The target was the Asp23/Gls24 family envelope stress response protein from the Terrabacteria group.

Target sequence: MAEYIVVEKNNELGRIAVNKSVITSIVELSIQEVENAIVIPSTRLKKTTTAKVEKGELSVYIEMNLKFGANVNATCELVQNKVYENLQFMTGLKPKEIMITVVNFEN

Starting nanobody, numbered sequentially along the chain: QVQLVESGGGLVQPRGSLRLSCAASGFTVGDAVMSWYRQAPGKEREMVSTITAGEDKTNYSDSVKGRFTISRDNAKNTVYLHMNSLKPEDTAVYYCNAIYGTLFPWGQGTQVTVSS

Backbone model:
């Protein structure tokens, strides 16, 4: 099941779109780059990364775990920053909003 | 309005026991990741124990493992920290915390003092 986020609609050559799975991969890469942040993989039954585009503005919703004892606010801010940077550099998309939900703490 | 209120702290002798309570309002404790933290004088606040949303999967810091037990009573909307074999180094203000969606409420804290 392929879902796309349209990046450019009225190009002379056609449309440019980013597959939502690419956004998921970039988010997971970004989480892996942050100490104490832990990826929760998406499955067919549960999506841990959701991306929406409304009026050209991207919102990304992320569920992740943290290592037990991690500073919650600091770690979440680092993940937000890394996701923003990687999405912008890899896709040109500038997310308006990156919302993080911490689901659990792991050792 | 979400709120957490701790109680049950006090003065206890070494190897004694205490039960701390964290009463929640404005959300259901079973839907949140509930945690206990503590802060000793001159030290940073540290995580002591957590219990997951929905399931009773628990974690503990190494310093309290085997001595402390976190539990949840959904009917009373309350989380507990059962503290056994208390040591002077357990002396701290204990705080309850929740992660409920984007909300991260803290309680005001309850003092635990283990006499030496």
């Amino acid at each position: 099941m392929a879902e796309y986020i349209v990046v450019e609609k009225n190009n002379e050559l056609g449309r440019i779109a980013v597959n939502k799975s690419v956004i998921t991969s970039i988010v997971e890469l970004s989480i892996q780059e942050v100490e104490n942040a832990i990826v929760i993989p998406s499955t067919r039954l549960k999506k841990t990364t959701t991306a929406k585009v409304e009026k050209g503005e991207l919102s990304v919703y992320i569920e992740m775990n943290l290592k037990f004892g991690a500073n919650v606010n600091a770690t979440c801010e680092l993940v937000q920053n890394k996701v923003y940077e990687n999405l912008q550099f890899m896709t040109g998309l500038k997310p308006k909003e990156i919302m993080i939900t911490v689901v659990n703490f792991e050792n | 309005q979400v709120q957490l209120v701790e109680s049950g702290g006090g003065l206890v002798q070494p190897r004694g026991s205490l039960r701390l309570s964290c009463a929640a309002s404005g959300f259901t404790v079973g839907d949140a990741v509930m945690s206990w933290y503590r802060q000793a004088p001159g030290k940073e606040r540290e995580m002591v124990s957590t219990i997951t949303a929905g399931e009773d999967k628990t974690n503990y810091s190494d310093s309290v493992k085997g001595r402390f037990t976190i539990s949840r009573d959904n009917a009373k909307n309350t989380v507990y920290l059962h503290m056994n074999s208390l040591k002077p180094e357990d002396t701290a203000v204990y705080y309850c915390n929740a992660i409920y969606g984007t909300l991260f409420p803290w309680g005001q804290g309850t003092q635990v003092t283990v006499s030496s």

All structures and binding outcomes below were computed, and none was measured.

## Mutant 1: Thr52 and Lys57

Carrying alanine in place of Thr52 and arginine in place of Lys57, the binder was predicted to bind like the starting design, which remained the running best. In CDR2, Ala52 rested against the target's Asn104 as threonine had, and Arg57, like lysine, only grazed it.

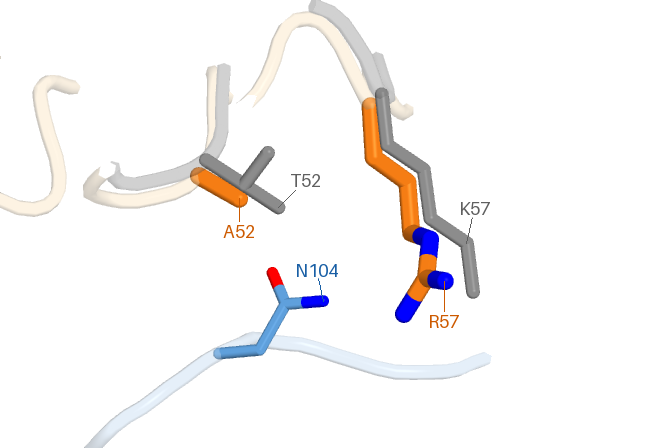
Alanine in place of Thr52 and arginine in place of Lys57 near Asn104, with old side chains gray, new ones orange and target residues blue. In every panel, a dashed line is a polar contact in that particular model; the discussion ignores those that don't recur across predictions.

## Mutant 2: Thr50

Histidine in place of Thr50 greatly weakened predicted binding. This CDR2 threonine had nestled against the target's Phe68 and Phe105, whereas the mutant could not be placed reliably. An imidazole ring may have been too bulky beside the two aromatic rings.

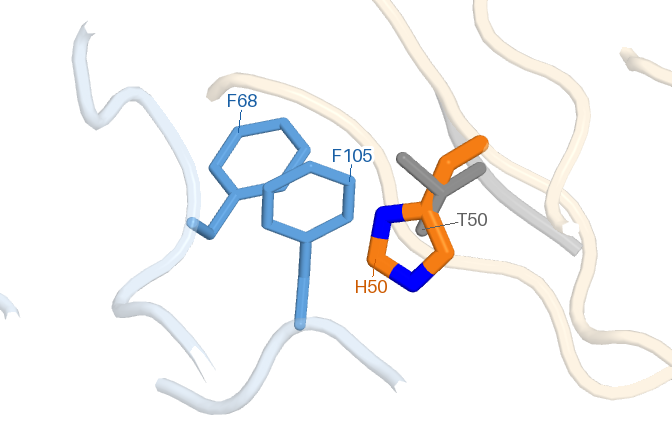
Histidine in place of Thr50, with the target's Phe68 and Phe105.

## Mutant 3: Asn59

Aspartate in place of Asn59 gave what was predicted to be a far poorer binder, with no dependable pose. In CDR2, Asn59 had touched the target's Phe68 and hydrogen-bonded to Asn107 and the Phe105 backbone. Aspartate has a similar shape but lacks the amide's hydrogen-bond donor, and its charge may have been unwelcome near the target's Glu106.

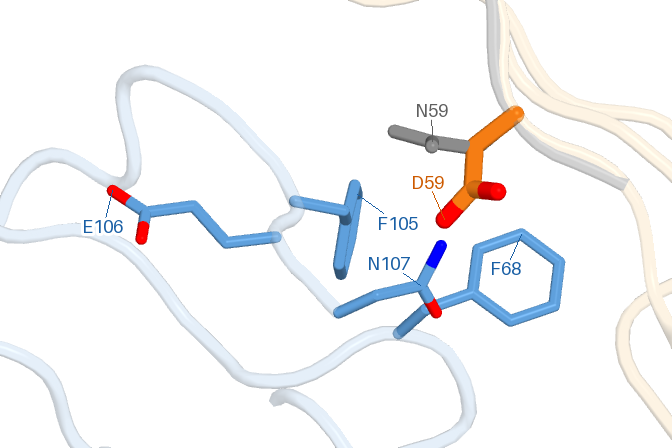
Aspartate in place of Asn59, overlaid on the earlier pose with the target's Phe68, Phe105, Glu106 and Asn107.

## Mutant 4: Asn59

The mutant with glutamate in place of Asn59 looked like a step backward in the predictions, though a smaller one than aspartate. Its placement was also uncertain. A longer acid presumably could not replace the amide's hydrogen bonds either.

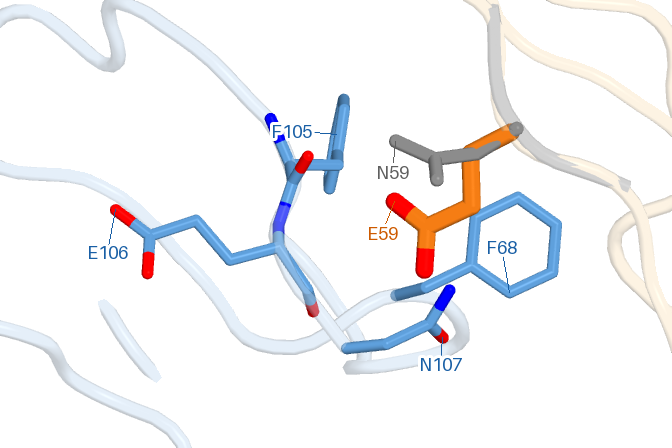
Glutamate in place of Asn59, overlaid on the earlier pose with the target's Phe68, Phe105, Glu106 and Asn107.

## Mutant 5: Lys57 and Asn59

With glutamine in place of Lys57 and phenylalanine in place of Asn59, predicted binding was much worse, and no reliable complex emerged. Lys57 had only brushed the target's Asn104, so the loss of Asn59's hydrogen-bonding group was the likelier cause, although the swaps were not separated.

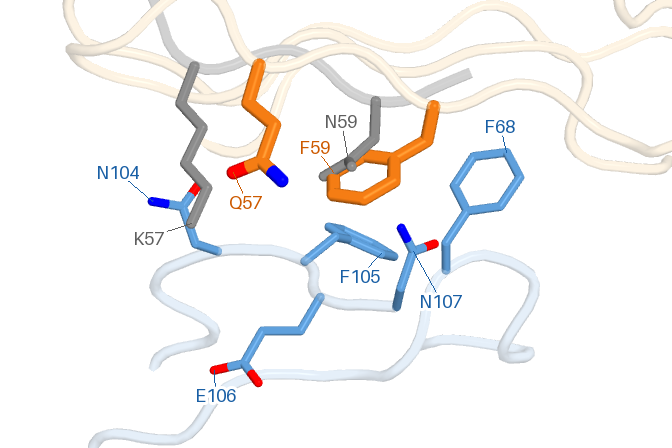
Glutamine in place of Lys57 and phenylalanine in place of Asn59, with the target's Phe68 and Asn104 through Asn107.

## Mutant 6: Ile99

Tryptophan in place of Ile99 appeared to raise predicted affinity, and this mutant became the running best. In CDR3, isoleucine had lain against the target's strand residues Val102 and Phe105. Tryptophan instead reached Val72, Asn73, Cys76 and Gln80 on the target's helix and hydrogen-bonded to the Ile100 backbone.

The binder repositioned, and its Tyr37 gained hydrogen bonds to the backbone of the target's Ala70 and Val72. Its Thr52 moved from Asn104 to Phe105, while its Met47 left Phe105 and its Thr50 left Phe68. Engaging the helix with a largely nonpolar side chain plausibly outweighed these losses.

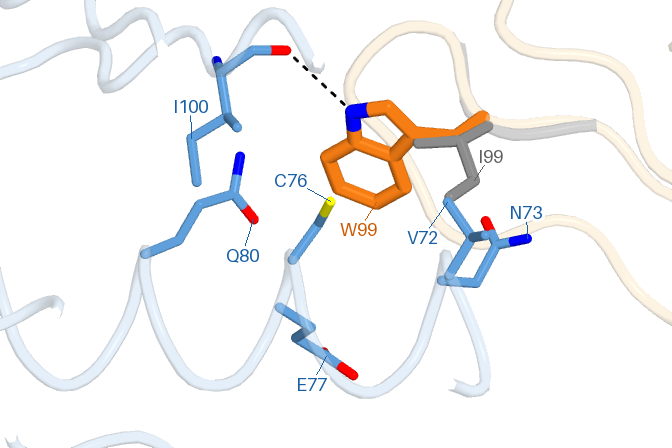
Tryptophan in place of Ile99, with the old binder overlaid on the new pose near the target's Val72, Asn73, Cys76, Gln80 and Ile100.

## Mutant 7: Val33

Carrying leucine in place of Val33, the binder was predicted to bind worse than the running best. Both CDR1 side chains contacted the target's Val102 and Phe105, but the longer leucine may have displaced the binder. Some starting contacts returned, including the binder's Met47 against Phe105, while its Tyr37 lost both hydrogen bonds to the target's backbone.

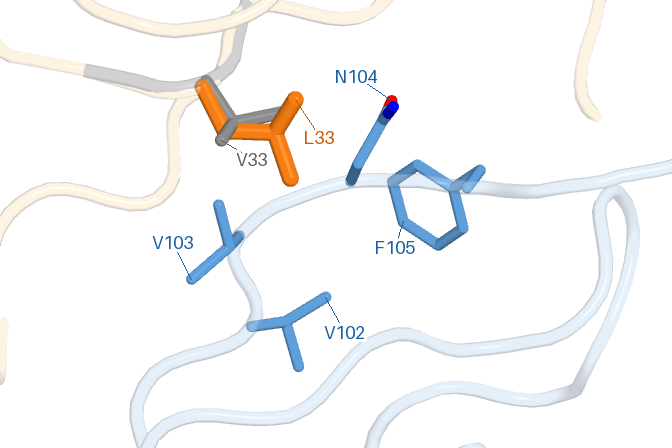
Leucine in place of Val33, with the old binder overlaid on the new pose beside the target's Val102 through Phe105.

## Mutant 8: Ser35 and Thr102

Tyrosine in place of both Ser35 and Thr102 sharply weakened predicted binding and left the pose unresolved. Ser35 in CDR1 had only skimmed the target's Val72, and Thr102 in CDR3 its Asn73. Those light contacts need not have meant room for a ring, and either swap could have been responsible.

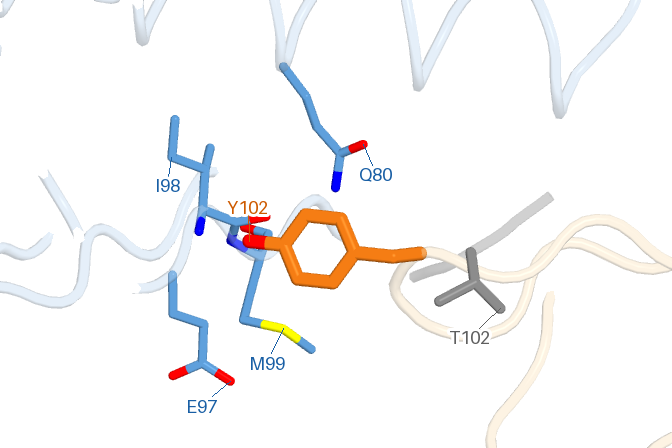
Tyrosine in place of Thr102, overlaid on the earlier pose with the target's Gln80, Glu97, Ile98 and Met99.

## Mutant 9: Ser35 and Gly101

Threonine in place of Ser35 with aspartate in place of Gly101 gave a far poorer predicted binder that could not be positioned with confidence. The original residues had made only glancing contact with the target's Val72 and Gln80, respectively, which explained little. Crowding at position 35 or lost CDR3 flexibility at position 101 may have contributed.

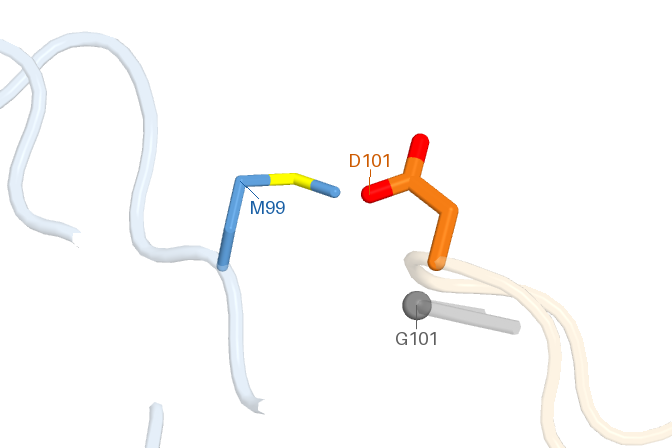
Aspartate in place of Gly101, overlaid on the earlier pose with the target's Met99.

## Mutant 10: Ala53

The mutant with arginine in place of Ala53 looked like a large predicted setback and had no trustworthy pose. This CDR2 alanine had made no consistent target contact, so lost contacts did not explain the result. A long, charged side chain may have obstructed the approach to the target's strand.

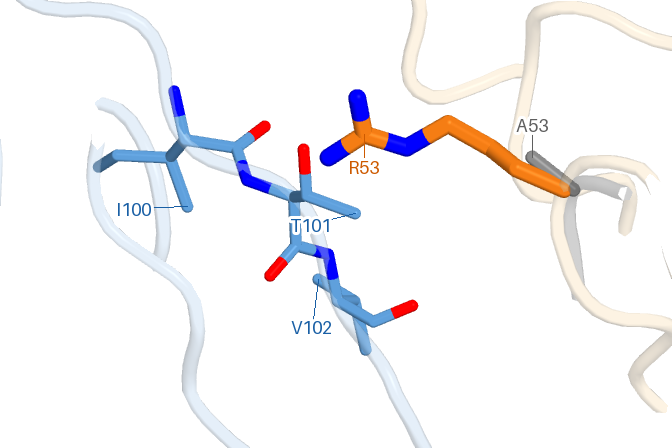
Arginine in place of Ala53, overlaid on the earlier pose with the target's Ile100, Thr101 and Val102.

## Mutant 11: Ala98 and Trp99

With histidine in place of Ala98 and asparagine in place of Trp99, predicted binding was worse. His98 lost the hydrogen bond from alanine's backbone to the target's Asn73, and Asn99 touched Phe105 instead of the helix. The binder slid back toward its starting contacts, and its Tyr37 lost both hydrogen bonds. Withdrawal of CDR3 from the helix probably mattered, though neither swap was isolated.

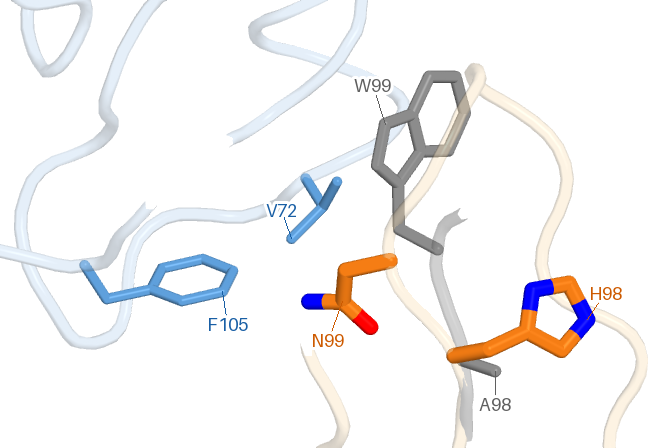
Histidine in place of Ala98 and asparagine in place of Trp99, with the old binder overlaid on the new pose near the target's Val72 and Phe105.

## Mutant 12: Leu103

Valine in place of Leu103 seemed to leave predicted affinity where it was, and the swap was not kept. Both CDR3 side chains leaned on the target's Asn73 and Glu77, suggesting that leucine's extra carbon added little against this polar part of the helix.

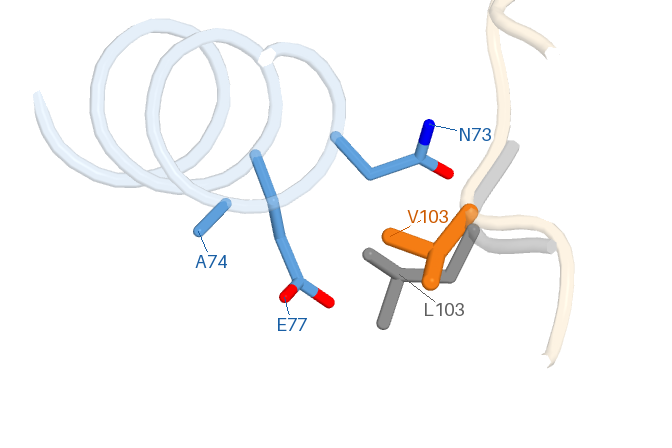
Valine in place of Leu103, with the target's Asn73, Ala74 and Glu77.

## Mutant 13: Val33 and Thr52

Carrying alanine in place of Val33 and serine in place of Thr52, the binder was predicted to bind better, and it became the running best. Valine had contacted the target's Val102 and Phe105; Ala33 lay along Val102 through Phe105 and formed a backbone-to-backbone hydrogen bond with Val102. Ser52 met the target's Asn104 instead of Phe105.

The binder's Ala53 also paired its backbone with that of the target's Val103, and its Met47 and Thr50 regained Phe105 and Phe68, respectively. Its Tyr37 lost the bond to Val72, its Ala98 the bond to Asn73, and its Lys57 the contact with Asn104. Together, the smaller side chains seemed to let the backbones approach closely enough to pair.

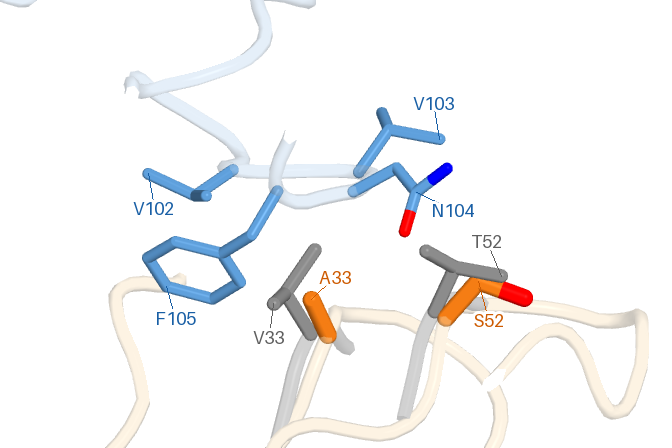
Alanine in place of Val33 and serine in place of Thr52, with the old binder overlaid on the new pose beside the target's Val102 through Phe105.

## Mutant 14: Thr50

Asparagine in place of Thr50 weakened predicted binding. It still contacted the target's Phe68 and Phe105, but the binder's Asn59 lost its hydrogen bond to the target's Asn107. Like histidine, the amide probably fitted this aromatic patch less well than compact threonine.

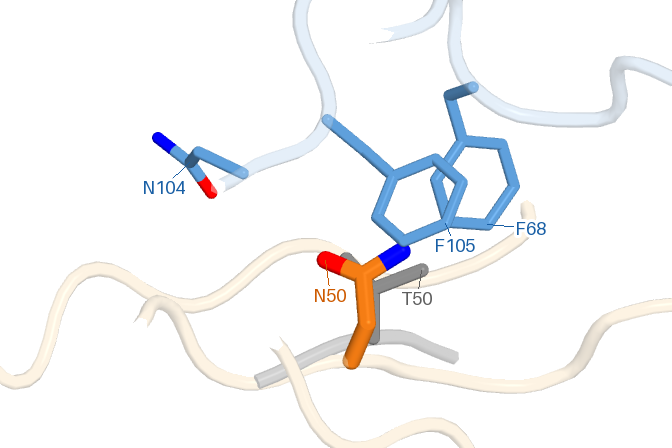
Asparagine in place of Thr50, with the target's Phe68, Asn104 and Phe105.

## Mutant 15: Ser52

Aspartate in place of Ser52 produced a much poorer predicted binder with no settled placement. Serine had sat against the target's Asn104, next to the newly paired backbones. A carboxylate there may have been costly to strip of water.

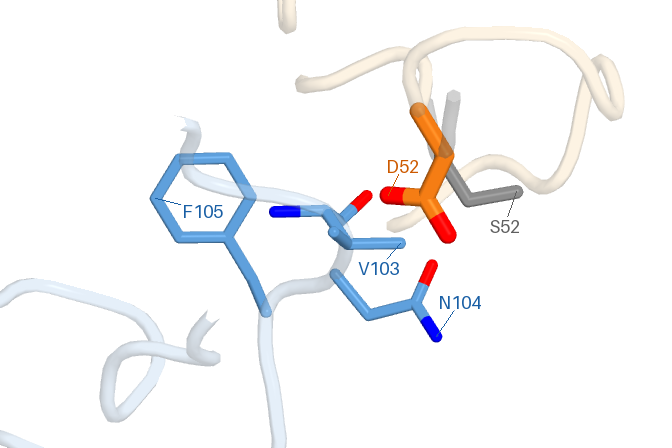
Aspartate in place of Ser52, with the target's Val103, Asn104 and Phe105.

## Mutant 16: Trp99

The mutant with aspartate in place of Trp99 looked like a major step backward in the predictions, and its pose was unreliable. In the running best, tryptophan contacted the target's Val72, Asn73, Cys76, Ile100 and Val102 and hydrogen-bonded to the backbone of the last two. This mostly hydrophobic groove between helix and strand was probably a poor home for a charge.

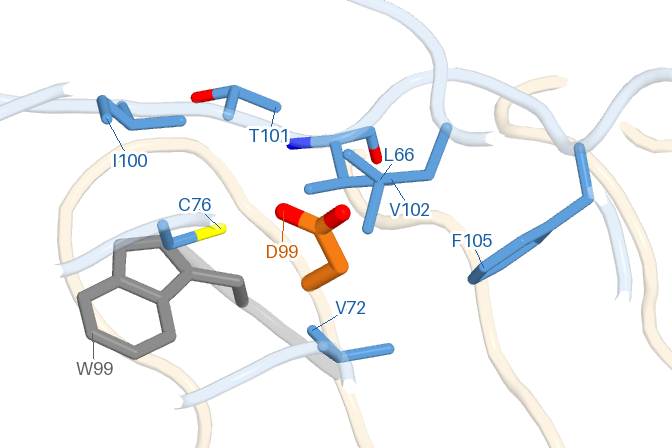
Aspartate in place of Trp99, overlaid on the earlier pose with the target's Val72, Cys76, Ile100, Val102 and neighboring residues.

## Mutant 17: Thr50 and Gly101

With valine in place of Thr50 and leucine in place of Gly101, predicted binding was worse. Val50 kept contact with the target's Phe68 and Phe105. Leu101 retained glycine's backbone pairing with the target's Ile100, adding contacts with Tyr61 and Met99 and a backbone hydrogen bond to Thr101. The binder's Asn59, however, lost its bond to the target's Phe105 backbone. That loss may have outweighed the gains, but it could not be assigned to either swap.

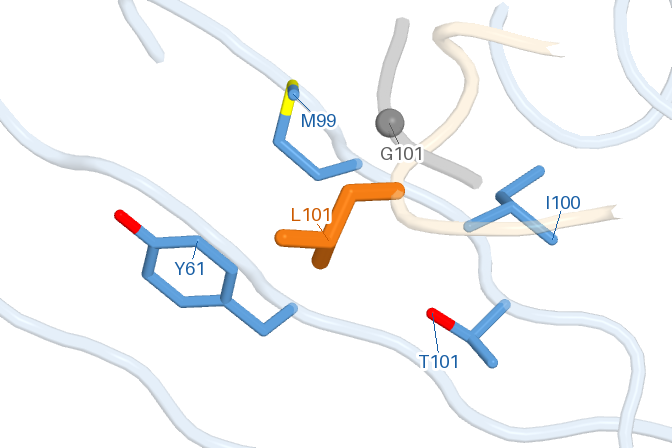
Leucine in place of Gly101, with the target's Tyr61, Met99, Ile100 and Thr101.

## Mutant 18: Ser52

Glycine in place of Ser52 appeared to leave predicted affinity far lower. Serine had rested on the target's Asn104, whereas glycine scarcely reached Val103 and Asn104. Removing the side chain probably left a gap and may have loosened CDR2.

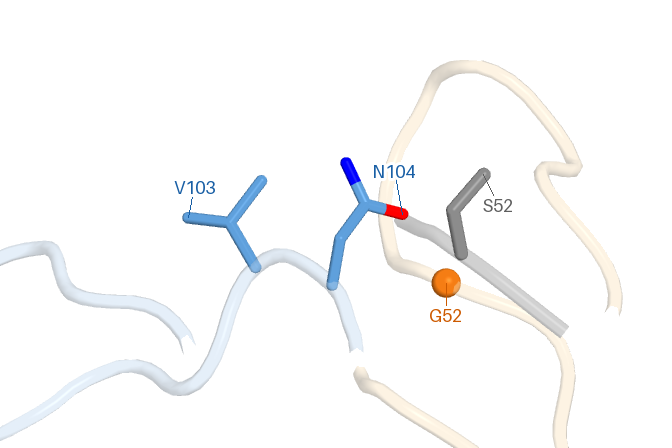
Glycine in place of Ser52, with the target's Val103 and Asn104.

## Mutant 19: Trp99

Carrying valine in place of Trp99, the binder was predicted to bind better, and the swap was kept. Valine gave up the target's Val72 and Asn73 and the hydrogen bond to Ile100, but retained contact with Cys76, Ile100 and Val102 and the backbone pairing with Val102. The binder's Phe104 newly settled against the target's Cys76, Glu77 and Gln80. With the backbones paired, a compact hydrophobic residue apparently sufficed in the groove and left room for Phe104 to cover the helix.

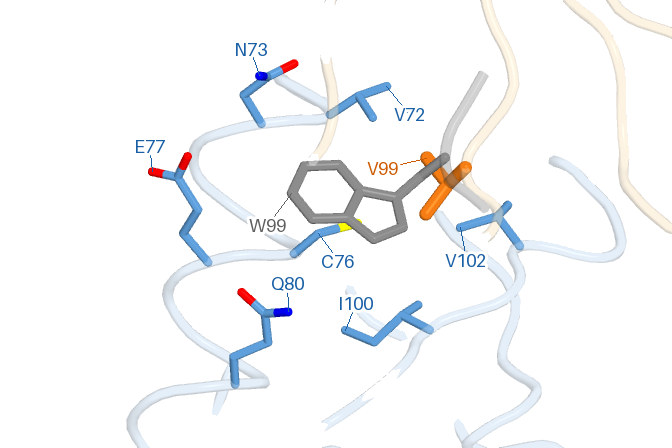
Valine in place of Trp99, with the target's Val72, Asn73, Cys76, Glu77, Gln80, Ile100 and Val102.

## What the predictions favored

The best design overall carried alanine in place of Val33, serine in place of Thr52 and valine in place of Ile99. It was predicted to bind far better than the starting design, with a confidently modelled interface.

Final sequence: QVQLVESGGGLVQPRGSLRLSCAASGFTVGDAAMSWYRQAPGKEREMVSTISAGEDKTNYSDSVKGRFTISRDNAKNTVYLHMNSLKPEDTAVYYCNAVYGTLFPWGQGTQVTVSS

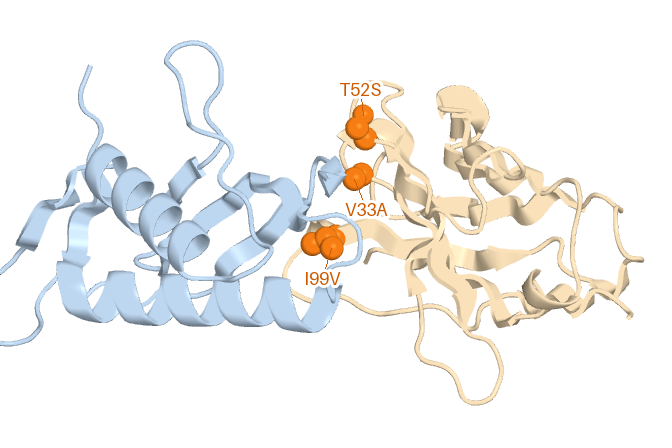
The final complex, with the target pale blue, the binder pale orange and side chains that differ from the start as orange spheres.

The predictions favored a binder that paired its backbone with the target's strand: Ala33 and Val99 with Val102, Ala53 with Val103, and Gly101 with Ile100. This went with small residues at binder positions 33 and 53 and a small, uncharged side chain at 52. Leucine at 33, arginine at 53, and aspartate or glycine at 52 were disfavored.

At the target's Phe68 and Phe105, the predictions favored keeping the binder's Thr50 and the Asn59 amide, which hydrogen-bonded to Asn107, alongside the framework contacts of Met47 and Ser61. Every mutant altered at 50 or 59 fared worse.

Between the target's helix and strand, they favored a hydrophobic residue at binder position 99, ultimately valine, with the binder's Phe104 covering the helix and its Trp106 hydrogen-bonding to Asn73. Acidic side chains at binder positions 52, 59 and 99 were to be avoided, and added bulk helped only when tryptophan brought position 99 onto the helix.